# Side-chain replacements in a minibinder against an ester cyclase

The target was an ester cyclase from Pirellulaceae.

Target sequence: MSQLTKLARNWFELVWNQRSDEAIFDLSAKNAVGYAESDIRYFSMDTFKEFRDNVLAAMPDLHMEVEAVIEQPPDVVVRWFLTGTHTGNGFGFPPTRSRVTLRGMTWLRTDEDNKFIEGWDCWNQGRMLQIFVGAAKGNSAHNDDQQ

Starting binder sequence: MSEGEKLIKEAEEVLDANEDLEKKNKELQPIAFDMQFFISFLKQNGTEIPAALKQLEKKLDEFKEKVEELQ

Backbone model:
């Protein structure tokens, strides 16, 4: 496994599955920036950490599965599968108990020191948030609102 | 304008007015990010979502308070 693919897999495992705060900063360049859907910009890894913390607080059982990695250094793209249940108060939204499953892709770029300097997320973040506020149901197989 | 549209407009104006201070202050950046996040969500999904409006108002108040502390 190449160093870049190892770095990308480590990002998802440490940052998302192991909830490591340290990994966010240790794996990233000092001036790293990131982009999400709808022109949301992470101006620093501190603002990315704020977002990650809210997602994890909303879904404490969240798990990220890395399904595939494609690289063309210094670029790497990760296809991932997110699972979780909205049982916490992340984003300040009361839990809905909805099950969330989502696939997405993250494009990462490293600098010359093999630190992530830029990232782009492509996934249906809006749908996840609509589920959190009770405006949409989770997976279609789980759209039974019991009460 | 609805109450939600007024809140979004105020939040955007406060962010614009304090862009330079935010860039220089690590403490403001997460709050500003949360405001931008809720603004984007409301614009894309409709301004009638009370849970999101409540959070935007909370974050706007936190941001204003921190700006006052830093000045």
């Amino acid at each position: 496994m190449s160093q870049l693919t190892k770095l990308a897999r480590n990002w998802f495992e440490l940052v998302w599955n192991q909830r490591s705060d340290e990994a966010i900063f240790d794996l990233s360049a000092k001036n790293a920036v990131g982009y999400a859907e709808s022109d949301i910009r992470y101006f620093s890894m501190d603002t990315f950490k704020e977002f990650r913390d809210n997602v994890l607080a909303a879904m404490p059982d969240l798990h990220m599965e890395v399904e595939a990695v494609i690289e063309q250094p210094p670029d790497v793209v990760v296809r991932w599968f997110l699972t979780g249940t909205h049982t916490g108060n992340g984003f300040g939204f009361p839990p809905t108990r909805s099950r969330v499953t989502l696939r997405g892709m993250t494009w990462l770029r490293t600098d010359e020191d093999n630190k992530f300097i830029e990232g782009w997320d492509c996934w249906n973040q809006g749908r996840m948030l609509q589920i959190f506020v009770g405006a949409a149901k989770g997976n279609s197989a789980h759209n039974d609102d019991q009460q | 304008m609805s109450e939600g549209e007024k809140l979004i407009k105020e939040a955007e104006e406060v962010l614009d007015a304090n862009e330079d201070l935010e860039k220089k202050n690590k403490e403001l950046q997460p709050i500003a990010f949360d405001m931008q996040f809720f603004i984007s969500f409301l614009k894309q999904n409709g301004t009638e979502i009370p849970a999101a409006l409540k959070q935007l108002e909370k974050k706007l108040d936190e941001f204003k308070e921190k700006v006052e502390e830093l000045q």

All structures and binding outcomes described here were predicted by computation, and none was measured.

## 1. Ala51Leu

The starting binder, the first baseline, received Ala51Leu, and predicted binding declined. Ala51, in the binder's third helix, had rested against target Phe93. Leucine gave no reliable pose, which suggested limited room for a larger side chain.

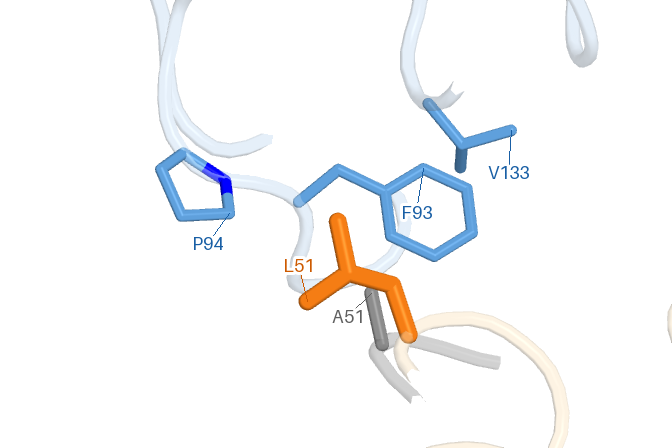
Binder Ala51Leu, with the old side chain in gray, the new one in orange, and target Phe93, Pro94 and Val133 in blue. Only one of the repeated predictions is pictured each time, with dashes for its possible hydrogen bonds; some don't hold up in repeat predictions, and the text doesn't count them.

## 2. Phe37Met/Asn45Tyr

With Phe37Met/Asn45Tyr, the modelled complex was far less stable. In the binder's second helix, Phe37 had packed against target Phe51, Phe91 and Leu129, while Asn45 had hydrogen-bonded to target Gln130. The design could not be placed confidently, and neither replacement could be blamed individually.

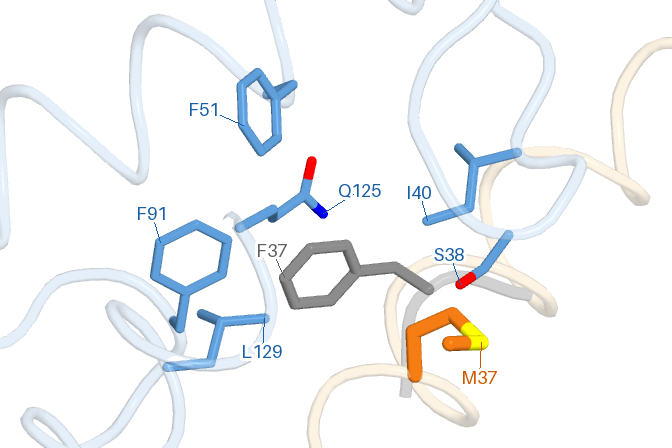
Binder Phe37Met laid onto the baseline pose, with target Phe51, Phe91 and Leu129.

## 3. Phe33Thr

With Phe33Thr in place, the binder was predicted to bind much worse. Its Phe33 had nestled among target Ile40, Tyr42, Thr47 and Phe51. Small, polar threonine probably could not cover this largely hydrophobic patch, and no dependable pose emerged.

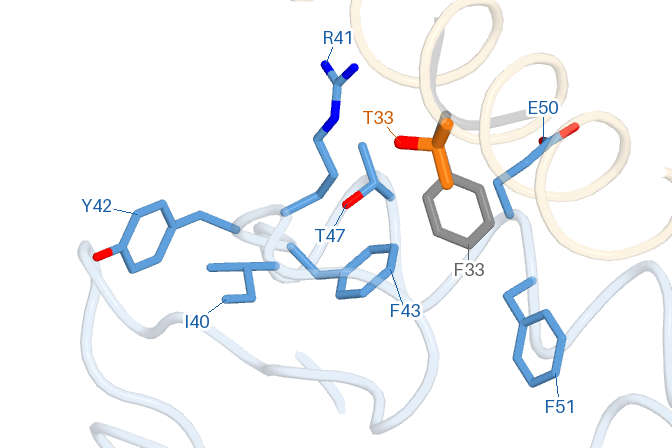
Binder Phe33Thr, with target Ile40, Tyr42, Thr47 and Phe51.

## 4. Phe37Tyr

When Phe37Tyr went into the binder, predicted affinity fell sharply. The replacement added only a hydroxyl, yet the pose became uncertain. Burying a polar group among target Phe51, Phe91 and Leu129 may have cost too much, or the longer side chain may not have fitted.

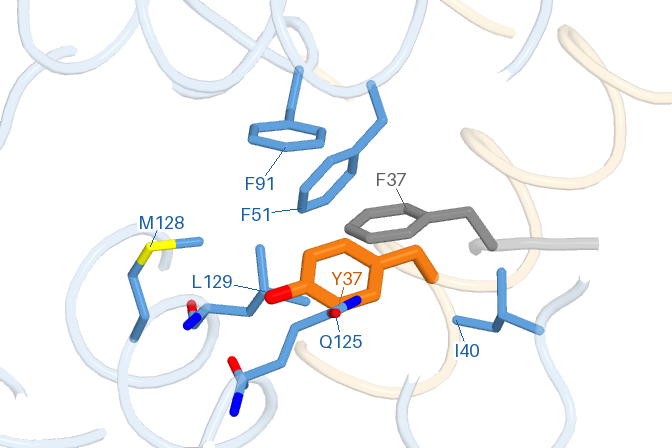
Binder Phe37Tyr laid onto the baseline pose, with target Phe51, Phe91 and Leu129.

## 5. Ala51Tyr

Carrying Ala51Tyr, the binder formed a far weaker predicted interaction than the baseline, with no settled pose. Tyrosine fared worse than leucine had, consistent with a tight space beside target Phe93 where the penalty grew with bulk.

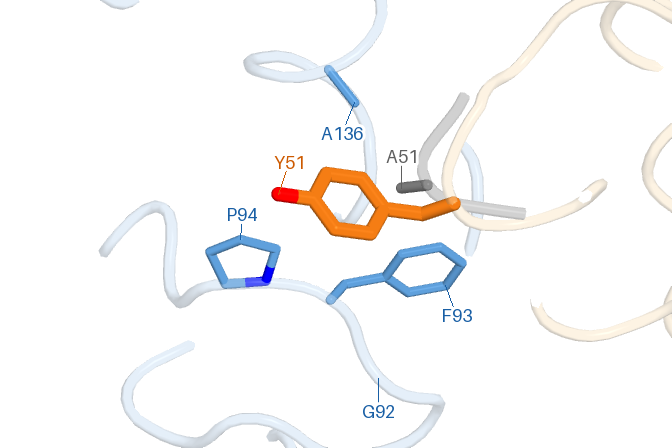
Binder Ala51Tyr, with target Gly92, Phe93 and Pro94.

## 6. Glu22Asp/Phe41Arg

The computed effect of Glu22Asp/Phe41Arg was a large reduction in binding. Binder Glu22 had made no steady contact, whereas Phe41 had lain against target Leu129, Gln130 and Val133. A charge on that mostly nonpolar surface seemed the likelier cause, but the replacements were not separated and the pose was unreliable.

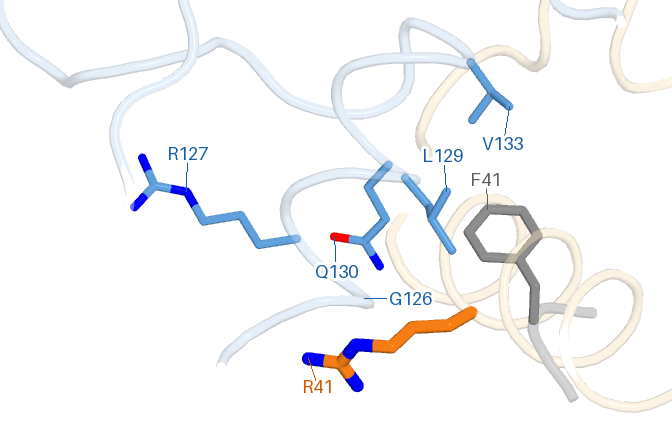
Binder Phe41Arg laid onto the baseline pose, with target Leu129, Gln130 and Val133.

## 7. Phe33Leu/Ser40Arg

The binder received Phe33Leu/Ser40Arg, and predicted binding declined steeply. Its Ser40 had only grazed target Ile40, while its Phe33 had been well surrounded. Leucine may have filled the ring's space poorly, or arginine may have crowded the interface; no trustworthy pose was available to distinguish these explanations.

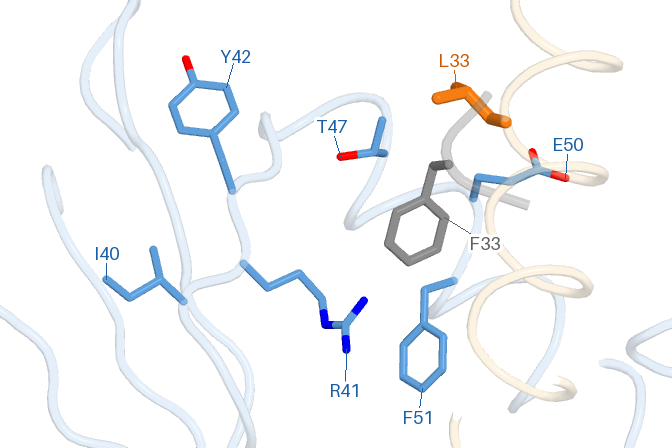
Binder Phe33Leu, with target Ile40, Tyr42, Thr47 and Phe51.

## 8. Asp34Asn/Phe37Met

With Asp34Asn/Phe37Met, the complex was expected to be far less stable. Binder Asp34 had sat against the like charge of target Glu50, so a neutral amide might have eased repulsion. Any such benefit was not apparent when the binder's Phe37 ring was also replaced, and the uncertain pose left the cause open.

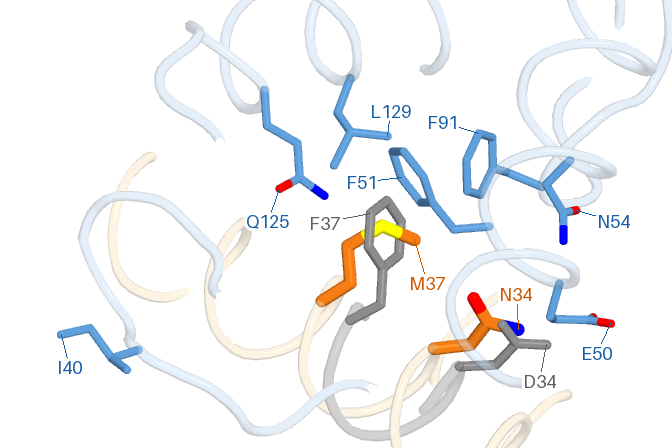
Binder Asp34Asn/Phe37Met, with target Glu50, Phe51, Asn54, Phe91 and Leu129.

## 9. Phe41His

With Phe41His in place, modelled binding was much worse, and the binder found no clear placement. Histidine kept an aromatic ring, but a smaller and more polar one. Together with design 6, this suggested that target Leu129 and Val133 needed a hydrophobic partner.

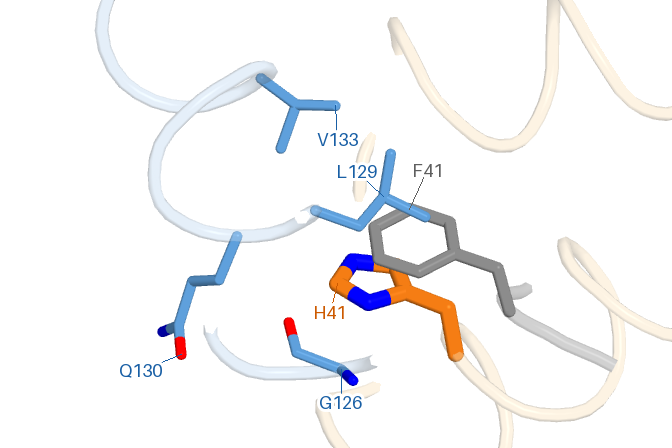
Binder Phe41His, with target Gly126, Leu129, Gln130 and Val133.

## 10. Gln44Phe

When Gln44Phe was introduced, predicted affinity fell a long way. Binder Gln44 had hydrogen-bonded to target Ser38, which a phenyl ring cannot do. The lost bond or the added bulk may explain why no convincing pose remained.

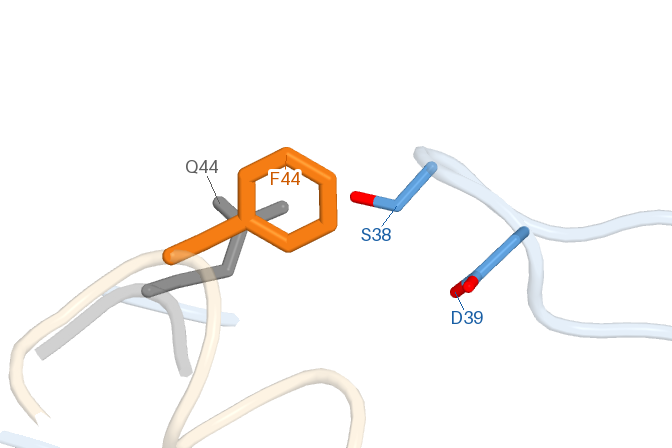
Binder Gln44Phe, with target Ser38 and Asp39.

## 11. Gln36Arg

Carrying Gln36Arg, the binder formed a stronger predicted interaction than the baseline. Its Gln36 had brushed target Phe43, and the arginine instead lightly touched target Ile40. Such marginal contacts did not explain the gain. This design became the baseline.

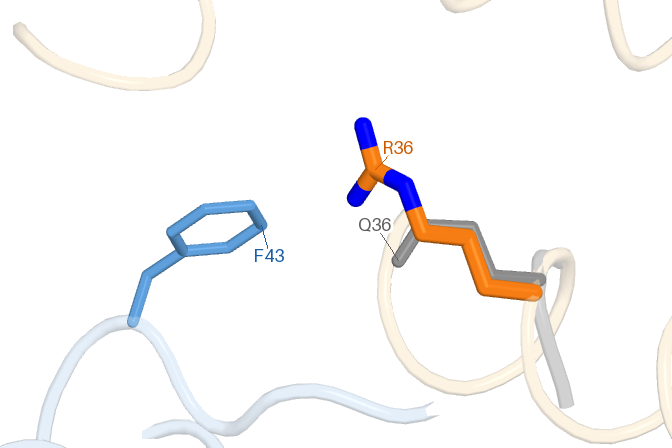
Binder Gln36Arg, with target Phe43.

## 12. Lys26Arg

The effect of Lys26Arg on predicted binding was roughly neutral. From a binder loop, either side chain formed a salt bridge with target Asp46, so the positive charge seemed to matter more than its shape. The baseline kept Lys26.

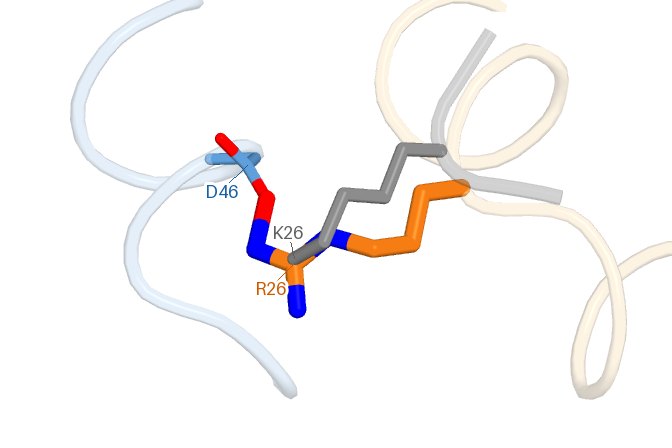
Binder Lys26Arg, with target Asp46.

## 13. Phe33Arg

The binder received Phe33Arg, and the computed outcome was a large decline. Arginine offered a flexible, charged chain where a ring had packed against target Ile40, Tyr42 and Phe51. As in every design that replaced binder Phe33, the pose was unreliable, pointing to a need for a broad nonpolar face.

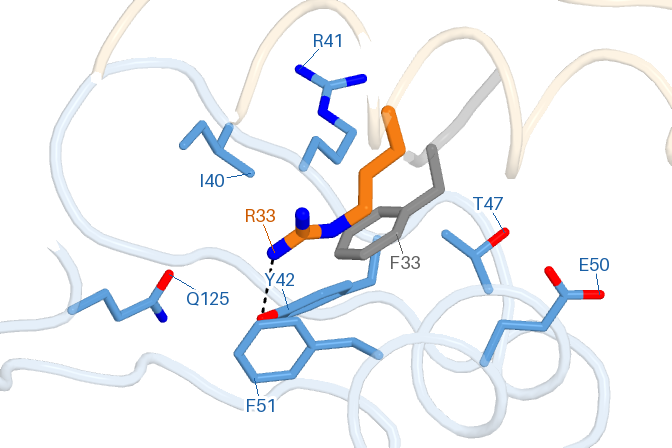
Binder Phe33Arg, with target Ile40, Tyr42, Glu50 and Phe51.

## 14. Asn45Leu

With Asn45Leu, the modelled complex was far less stable and its geometry doubtful. Leucine is close to asparagine in size but could not reproduce the hydrogen bond to target Gln130. The position appeared to need a polar group.

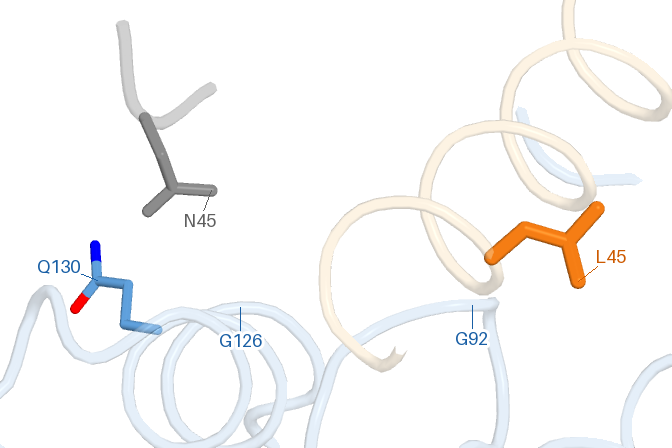
Binder Asn45Leu laid onto the baseline pose, with target Gly126 and Gln130.

## 15. Asn45Tyr

With Asn45Tyr in place, the binder was predicted to bind better. Tyrosine exchanged the hydrogen bond to target Gln130 for one to target Asn124, while packing against both Gln130 and Gly126 of the target. Unlike leucine, it combined packing surface with a hydrogen-bonding group, which plausibly explained the gain. Asn45Tyr joined Gln36Arg in the baseline.

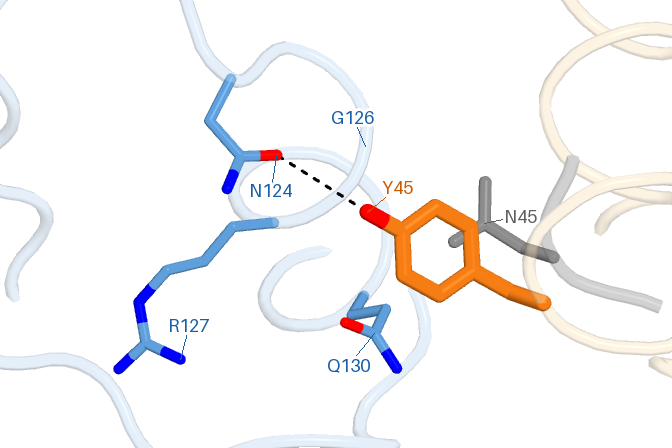
Binder Asn45Tyr, with target Asn124, Gly126 and Gln130.

## 16. Asp34Ile

When Asp34Ile went into the binder, predicted affinity held about level. In this baseline, binder Asp34 only skimmed target Asn54, whereas isoleucine packed against target Glu50. Binder Ser40 gained packing against target Ile40, but binder Gln29 and Phe33 lost contact with target Phe43 and Ala36, respectively. These shifts may have cancelled out, and the replacement was not kept.

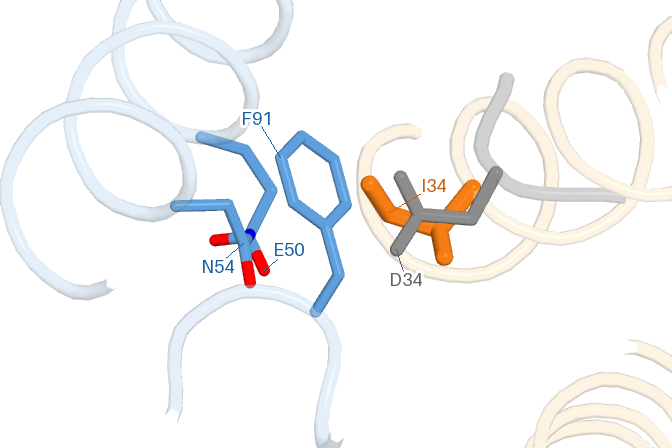
Binder Asp34Ile, with target Glu50, Asn54 and Phe91.

## 17. Glu22Leu/Phe37Met

Carrying Glu22Leu/Phe37Met, the binder formed a stronger modelled interaction than the baseline, and both replacements were kept. Binder Glu22 had by now come to rest on target Phe43, while leucine made no lasting contact. Methionine retained the ring's contacts with target Phe51, Phe91, Gln125 and Leu129, losing that with Ile40.

A flexible, nonpolar chain apparently could suit this pocket, but the contacts did not explain the gain, and neither replacement was tested alone. Phe37Met had also appeared in designs 2 and 8, which fared badly, so the accompanying residues evidently mattered.

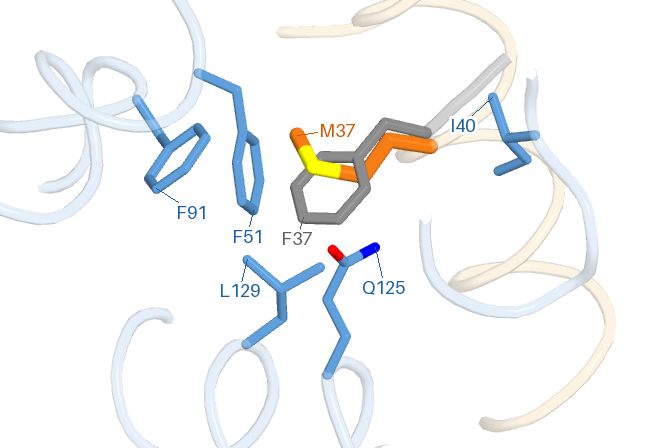
Binder Phe37Met, with target Ile40, Phe51, Phe91, Gln125 and Leu129.

## The final design and what the target favored

Design 17 was the best overall. It carried Glu22Leu/Gln36Arg/Phe37Met/Asn45Tyr, had a confidently modelled interface, and was predicted to bind far better than the starting binder.

Final binder sequence: MSEGEKLIKEAEEVLDANEDLLKKNKELQPIAFDMRMFISFLKQYGTEIPAALKQLEKKLDEFKEKVEELQ

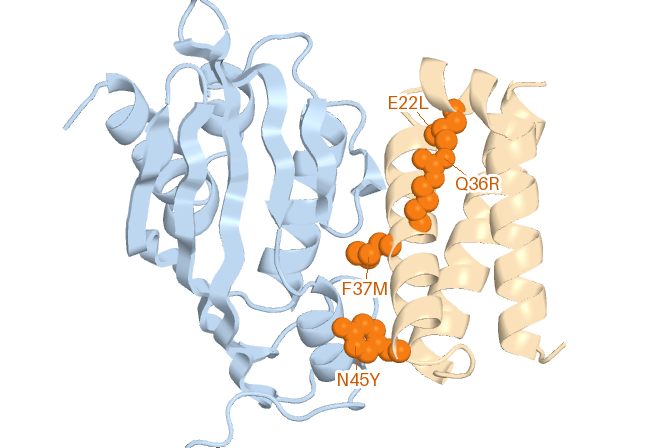
The whole final complex, with the target in pale blue, the binder in pale orange, and side chains that differ from the start as orange spheres.

The predictions favored a hydrophobic face on the binder's second helix. This meant phenylalanine at position 33 against target Ile40, Tyr42 and Phe51, and phenylalanine at 41 against target Leu129 and Val133. Binder position 37 called for a nonpolar side chain against target Phe51 and Phe91: phenylalanine or, in the final setting, methionine. Target Phe93 was met by the binder's small Ala51, along with its Phe38 and Gln55, neither of which was varied.

Around that core, the predictions favored arginine at binder position 36 and a hydrogen-bonding side chain at 45, with tyrosine the best tried. They accepted either lysine or arginine at 26, opposite target Asp46, and either aspartate or isoleucine at 34. They disfavored designs with smaller or charged residues at binder positions 33 and 41, tyrosine at 37, phenylalanine at 44, leucine at 45, or added bulk at 51.